# Minibinder changes against an HTH dtxR-type domain-containing protein

The target is an HTH dtxR-type domain-containing protein from unclassified Euryarchaeota.

Target sequence: MAQALELTENVEMYLKYIYLLSQKNDGPAKTGEISHHLRVAPSSVTEMLDRLQDDGLAKHQKYQGASLTRKGRDIAVKILRRHCTMEYFLAQALGVPEGKYHDEACEMEHVLSEDTAVRLRKFIKQPDTCPDCYDLEKLHCAHLVGKR

Starting binder: SEARKIKRKWFLKGLKKVVKLLDKLQEKGDEKKAEKATKAFDKFQKKIDKAAKKKSKNPKKFEKEAEKLGKEFEKELKKLQ

The two are predicted to dock like this:
Amino acid sequence: MAQALELTENVEMYLKYIYLLSQKNDGPAKTGEISHHLRVAPSSVTEMLDRLQDDGLAKHQKYQGASLTRKGRDIAVKILRRHCTMEYFLAQALGVPEGKYHDEACEMEHVLSEDTAVRLRKFIKQPDTCPDCYDLEKLHCAHLVGKR
Amino acid sequence: SEARKIKRKWFLKGLKKVVKLLDKLQEKGDEKKAEKATKAFDKFQKKIDKAAKKKSKNPKKFEKEAEKLGKEFEKELKKLQ
């Protein structure tokens, strides 16, 4: 159980960043970019990408990087929406300052149940366009970009 | 750290309870009680943060205090149902 849970979170982190980088690049996510954001060795990234491809979650394109399948994209979008849901709640309902709510959201996104996430999204009225507005460079939803 | 894990645990426990109440209150259109429920959750989390700082070197004492605060929070939510 603990081992399977950790593996699931690791897979989810890869899918999330492949999604975000693909959006930024308007094309494949590069191995080096994934390595940089996840702070893992490039060889580890290659091994995971091959595994994701075998599981039907990603396509690993030699010399071009990785892209998500429809199945992989659905998972990535769900996780990123949970992240944004938590950021909205922490920032807008609880007043958690910029600089603190991203890390808290990261801790919760993998363990927040879908039932809880759906109820929370209704309460905060999260936009249907989430997570398309997520700012990968600032690591939070663009709509939550703090003006001081 | 062990204090950070305890804070995360009680955040999730409190969140699950309050969002279920918020869903019911929104369905009834009771915005006043929904605001009170959100403030109760915020107050609960602030008390958890204070307990974590005060008892950071003693996780058992922190968890015991967190359980007490959790019971107080549940009583506050029941008043809003």

Every structure and outcome here comes from a computer prediction, not a lab measurement.

## Helix 1 and its neighbors on helix 2

Trial 1 makes L15R/K20R/D23S/D42I in the starting binder, our first template. Binder Leu15 packs against target Phe89, Thr116 and Leu120. Lys20 touches target Arg119, Asp23 forms salt bridges with Arg119 and Lys122, and Asp42 contacts target Leu94. The variant ranks far worse, with no reliable pose. Putting a charge into the hydrophobic site of Leu15 is a plausible cause, though the changes cannot be separated.

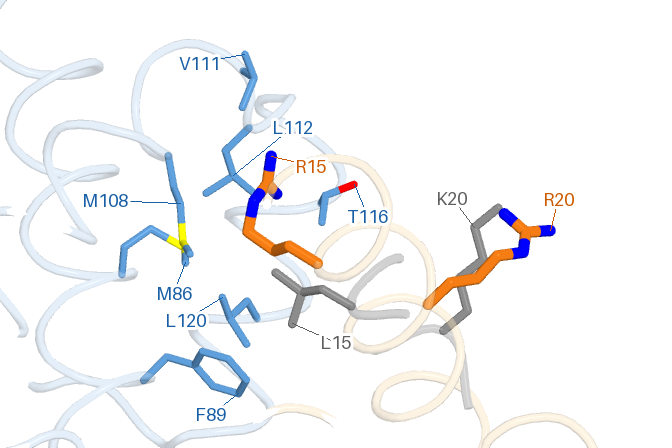
L15R/K20R near target Phe89, Thr116 and Leu120, with old side chains gray, new ones orange and target residues blue. These views use one predicted model apiece and draw its polar contacts as dashes; the text counts only contacts that most of the models share.

Trial 2 is L12A/D23T/Q26L/T38S. Binder Leu12 rests on target Met108 and Val111, Asp23 pairs with Arg119 and Lys122, Gln26 lies against Phe123, and Thr38 meets Ala93. Predicted affinity is far lower, and the binder cannot be placed confidently. Alanine probably leaves a gap, while threonine lacks the charge for salt bridges.

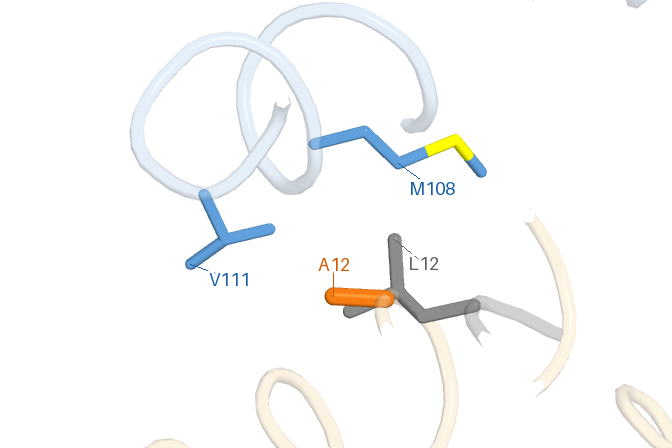
L12A beside target Met108 and Val111.

Trial 3, R4T/L12G/L22M/F41L, alters the binder's Arg4 salt bridge to target Glu107, along with Leu12 on Met108 and Val111, Leu22 on Phe123, and Phe41 on Phe89 and Leu94. It underperforms badly in silico, leaving the pose uncertain. Glycine removes a packing side chain and tends to destabilize helices, which may compound the lost charge and aromatic ring.

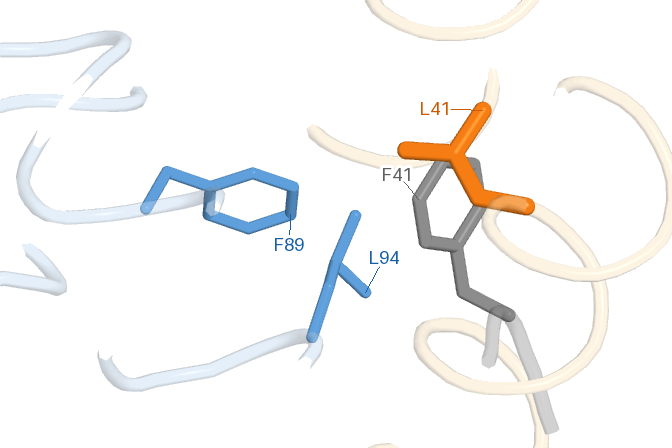
F41L beside target Phe89 and Leu94.

In trial 4, D23E lengthens the binder acid that pairs with target Arg119 and Lys122. The ranking holds about level, and the template stays. Glutamate makes the same salt bridges, presumably because these flexible partners accommodate its extra carbon.

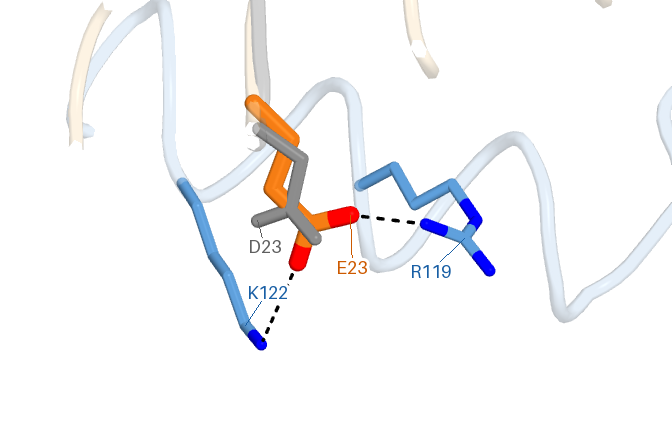
D23E with target Arg119 and Lys122.

Trial 5 brings L15I/V19Q/Q26F/T38R. Binder Leu15 contacts target Phe89, Thr116 and Leu120, Val19 touches Arg119 and Leu120, Gln26 meets Phe123, and Thr38 meets Ala93. These changes are predicted to weaken binding greatly, and no dependable pose emerges. Polar glutamine and charged arginine may be poor partners for this largely nonpolar surface.

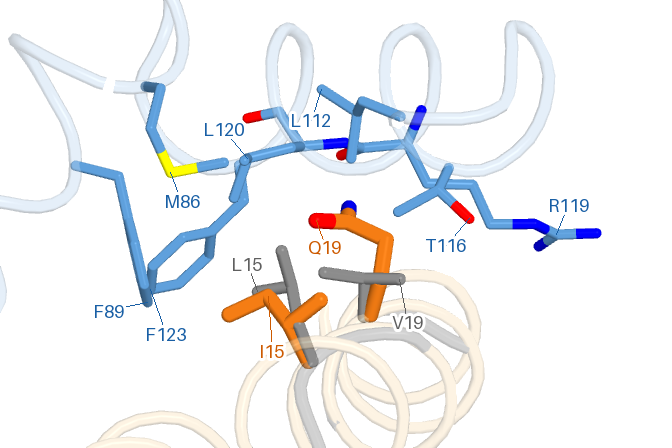
L15I/V19Q laid onto the template's pose, near target Phe89, Arg119 and Leu120.

Trial 6 combines V19Q/L22V/Q26D/F41L. In the template, Val19 sits on target Arg119 and Leu120, Leu22 and Gln26 on Phe123, and Phe41 on Phe89 and Leu94. The design ranks much worse and lacks a trustworthy pose. V19Q and F41L have each appeared in another large drop, which makes them suspects without isolating either.

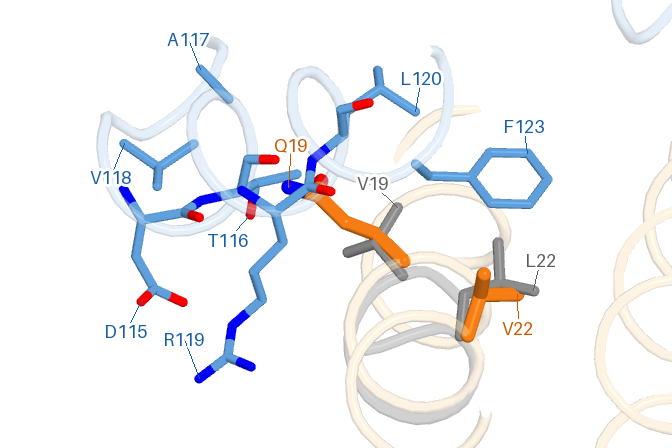
V19Q/L22V laid onto the template's pose, near target Arg119, Leu120 and Phe123.

## The margins of the interface

Trial 7, W10Y, replaces a binder tryptophan that has no consistent target contact. Predicted affinity is essentially unchanged, so the change is not kept. Tyrosine makes no lasting contact either, which likely explains the indifference.

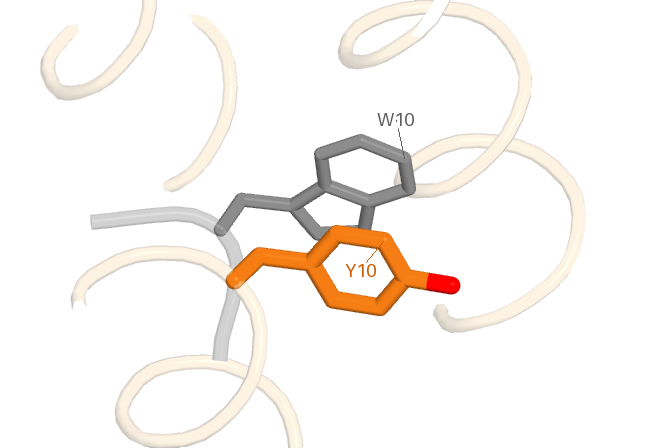
W10Y, with no target residue close enough to draw.

Trial 8, Q45R, changes a glutamine on binder helix 2 that likewise makes no consistent target contact. The variant outperforms the template in silico and replaces it. Arg45 packs against target Leu94 and forms a salt bridge with Glu104, although binder Phe11 loses touch with target Leu90. Arginine seems well suited here, offering a carbon chain to the leucine and a positive tip to the acid.

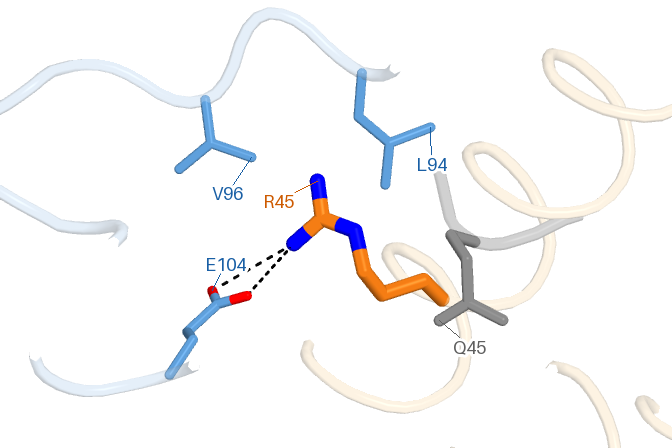
Q45R with target Leu94, Val96 and Glu104.

## Around target Phe123 and Ala93

Trial 9, L22G, removes the binder side chain resting on target Phe123. It ranks about the same and is not adopted. Gly22 only grazes the ring, while binder Gln26 gains a hydrogen bond to the Phe123 backbone. Binder Lys20 and Asp23 lose their contacts with target Arg119. The new bond may offset the losses, or Leu22 may simply contribute little.

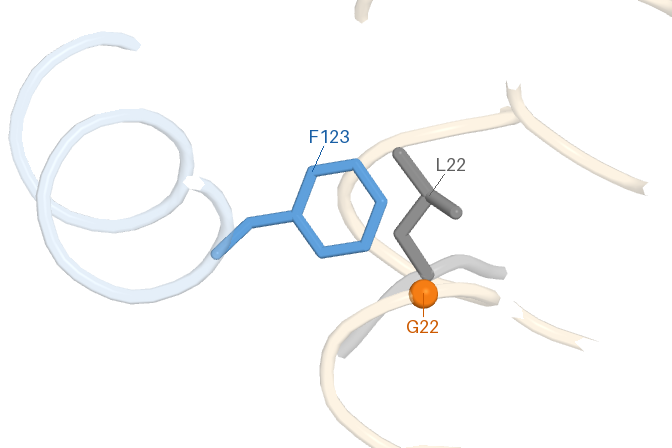
L22G beside target Phe123.

Trial 10 applies T38L where the binder's threonine touches target Ala93. Predicted binding hardly moves, and the template stands. Leucine reaches target Phe89 and Leu94 as well as Ala93, so the added contacts do not explain the flat result.

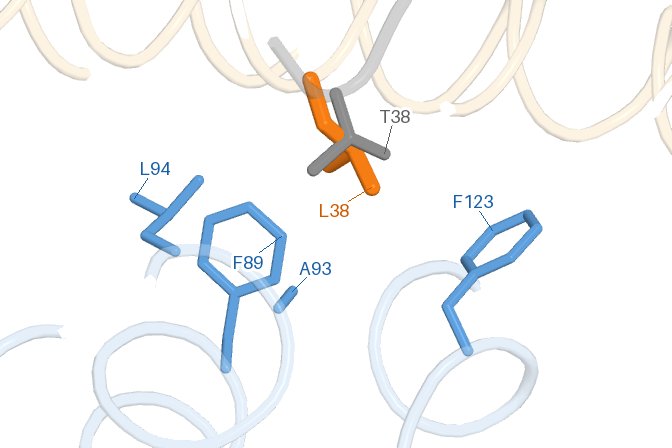
T38L among target Phe89, Ala93, Leu94 and Phe123.

## The acidic patch and the face of helix 1

In trial 11, R4E reverses the charge of binder Arg4, which packs and pairs with target Glu107. Predicted affinity is lower. Glu4 holds no stable target contact, probably because it forfeits the salt bridge and is repelled by nearby acids.

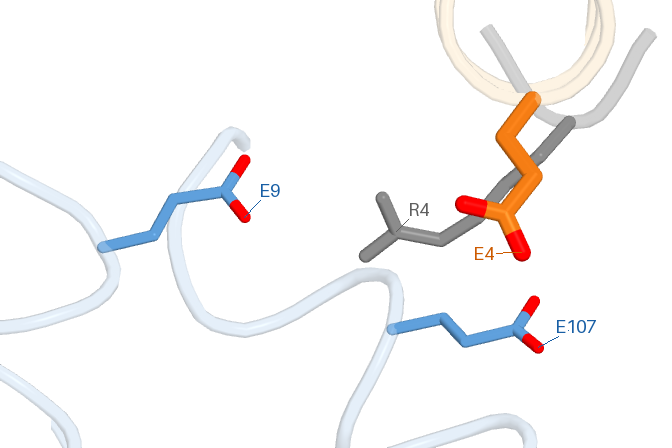
R4E near target Glu9 and Glu107.

Trial 12 is R4Q/R8Y/F11L/L22I. Binder Arg4 pairs with target Glu107, while Arg8 pairs with Glu9 and Glu107 and touches Met108. Phe11 packs on Met86 and Met108, and Leu22 on Phe123. The variant ranks far below the template, with its placement unresolved. Since position 22 tolerates even glycine, the lost positive charges and smaller residue at 11 are likelier causes.

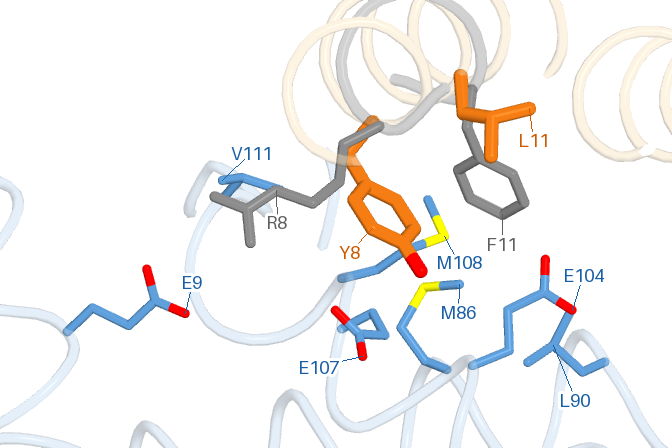
R8Y/F11L near target Glu9, Met86, Glu107 and Met108.

Trial 13 makes R4V/L12Y/D23E/R45Y. Binder Arg4 pairs with target Glu107, Leu12 covers Met108, Val111 and Leu112, Asp23 pairs with Arg119, and Arg45 engages Leu94 and Glu104. The combination is predicted to weaken binding sharply. Val4 loses steady contact, and Tyr12 gives up Met108 while gaining hydrogen bonds to target Ser113. Glu23 still pairs with Arg119, and Tyr45 packs and hydrogen-bonds with Glu104 but leaves Leu94. The new hydrogen bonds apparently cannot make up for the lost salt bridges and packing.

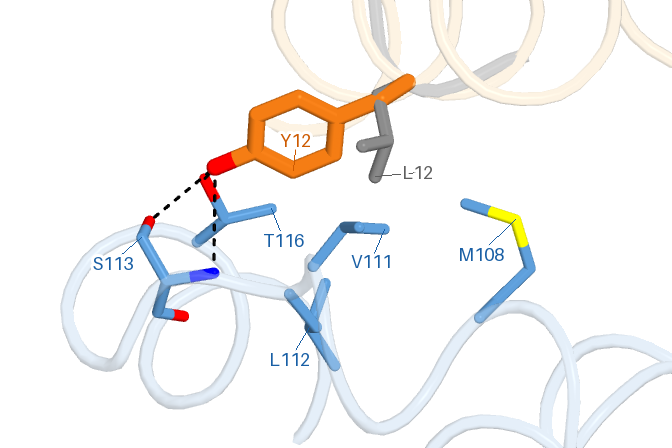
L12Y near target Met108, Val111, Leu112 and Ser113.

Trial 14 tests D23E alone on this template, whose Asp23 pairs with target Arg119. The ranking is about even, so aspartate stays. Glu23 also reaches target Lys122, and binder Arg45 gains packing on Glu104. The extra salt bridge may be too solvent-exposed to add much.

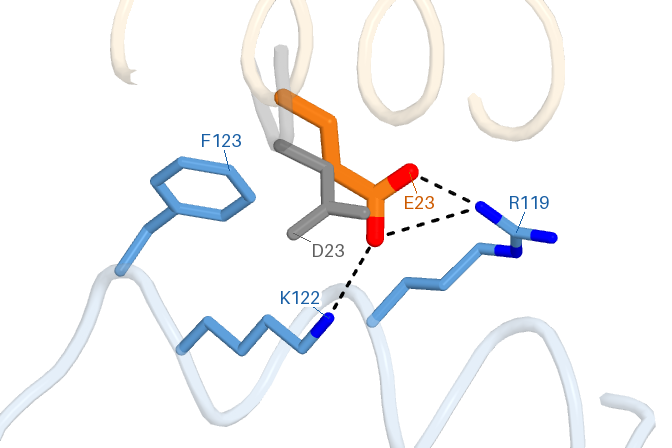
D23E near target Arg119, Lys122 and Phe123.

## The face of helix 2 and its helix 1 neighbors

Trial 15 introduces A34I/T38L/D42N/D49M. Binder Ala34 and Asp49 have no consistent target contact, while Thr38 touches target Ala93 and Asp42 touches Leu94. Predicted affinity is higher, and this becomes the template. Ile34 packs on target Phe123, Leu38 spans Phe89, Ala93, Leu94 and Phe123, Asn42 stays on Leu94, and Met49 lies against Glu104. Binder Arg4 and Arg45 lose their packing on Glu107 and Leu94, respectively.

Broader hydrophobic coverage may help, as may removing acids from a helix that faces target Glu104. T38L alone made little difference, and no single change can take the credit.

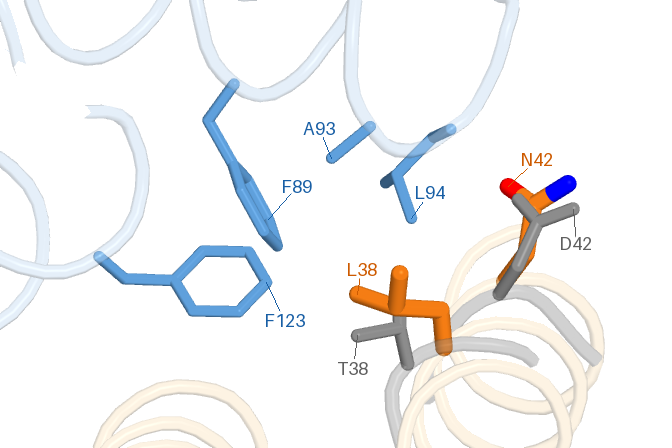
T38L/D42N beside target Phe89, Ala93, Leu94 and Phe123.

Trial 16, V19L, enlarges the binder residue lying on target Arg119 and Leu120. It performs comparably in silico and is set aside. Leu19 keeps Leu120, but both it and binder Lys20 lose Arg119. Preserving the hydrophobic contact may be enough.

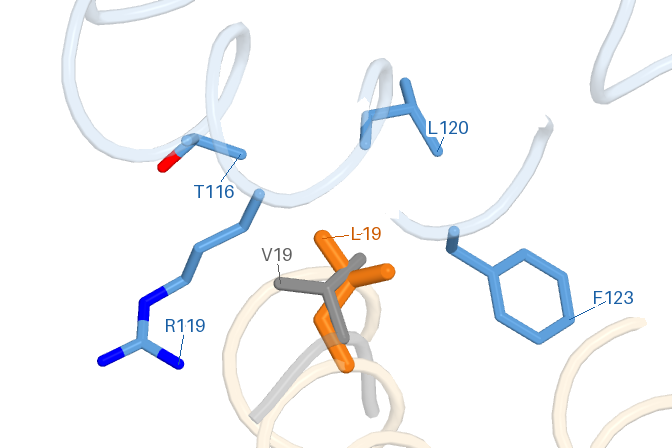
V19L near target Arg119 and Leu120.

Trial 17 returns to D23E, with the template's Asp23 now bridging target Arg119 and Lys122. Predicted affinity stays similar, and the template is retained. Glu23 pairs only with Arg119, again suggesting that the Lys122 bridge matters little.

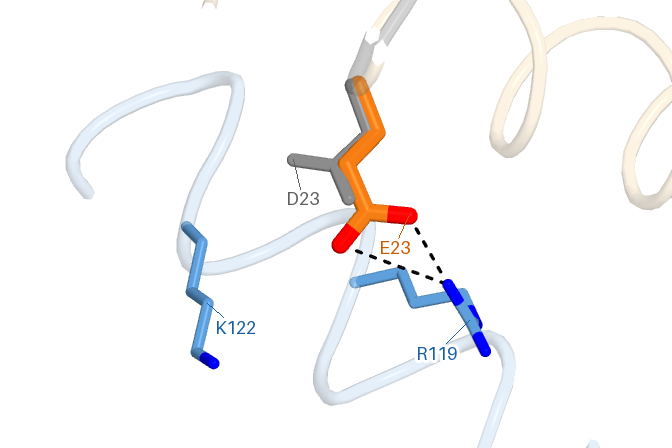
D23E beside target Arg119 and Lys122.

Trial 18, K7Y, replaces a binder lysine that just brushes target Glu107. It ranks alongside the template and is not carried forward. Tyrosine skims target Glu104, Glu107 and Met108, probably too lightly to matter.

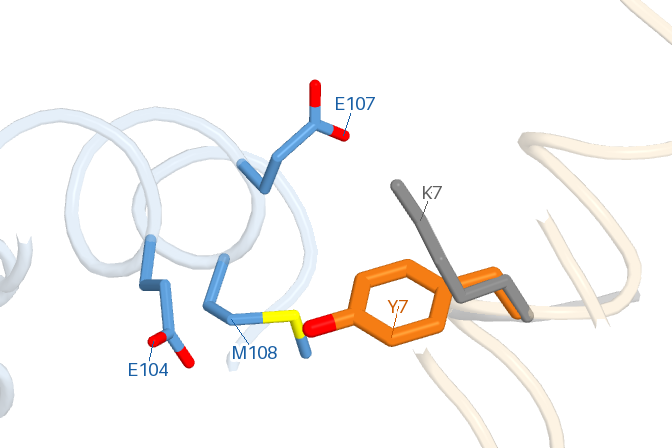
K7Y near target Glu104, Glu107 and Met108.

Trial 19 is V19N/K20L/E27N/F41S. Binder Val19 contacts target Arg119 and Leu120, Lys20 touches Arg119, Glu27 has no regular partner, and Phe41 packs on Phe89 and Leu94. The variant underperforms in silico. Asn19 keeps valine's partners and Asn27 remains unengaged, but Leu20 only grazes Arg119, and Ser41 loses Phe89 and scarcely reaches Leu94.

Elsewhere, binder Leu12 loses target Val111 and Leu112, while Leu15 gains Met86, Arg45 gains Val96, and Asn42 hydrogen-bonds to the Leu94 backbone. Losing the Phe41 ring could plausibly shift and loosen the interface, though that change is not isolated.

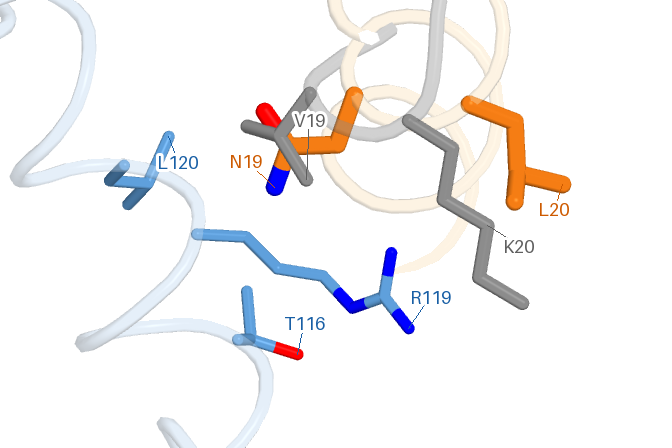
V19N/K20L near target Thr116, Arg119 and Leu120.

## What the predictions favor

The best design comes from trial 15 and carries A34I/T38L/D42N/Q45R/D49M. It ranks far better than the start, with a confidently predicted interface.

Final binder: SEARKIKRKWFLKGLKKVVKLLDKLQEKGDEKKIEKALKAFNKFRKKIMKAAKKKSKNPKKFEKEAEKLGKEFEKELKKLQ

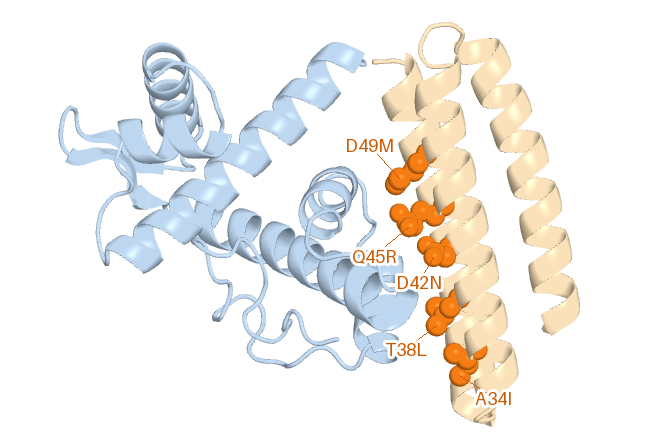
The final complex, with the target pale blue, the binder pale orange and side chains that differ from the start as orange spheres.

The predictions favor a hydrophobic center. Binder Phe11 and Leu12 cover target Met86, Met108, Val111 and Leu112, while Leu15, Val19 and Phe41 cover Phe89, Leu94 and Leu120. Ile34 and Leu38 extend this surface over Phe123 and Ala93, with Asn42 and Met49 completing the helix 2 set that improves the ranking together.

Around that center, they favor complementary charges: arginine at binder positions 4 and 8 for target Glu9 and Glu107, arginine at 45 for Glu104, and either acid at 23 for Arg119. Single changes support positions 4 and 45 most directly, and suggest some freedom at 7, 10 and 22.

Avoid an acid at binder position 4. Shrinking the central hydrophobic residues or making them polar also looks unfavorable, although that evidence comes from combined changes.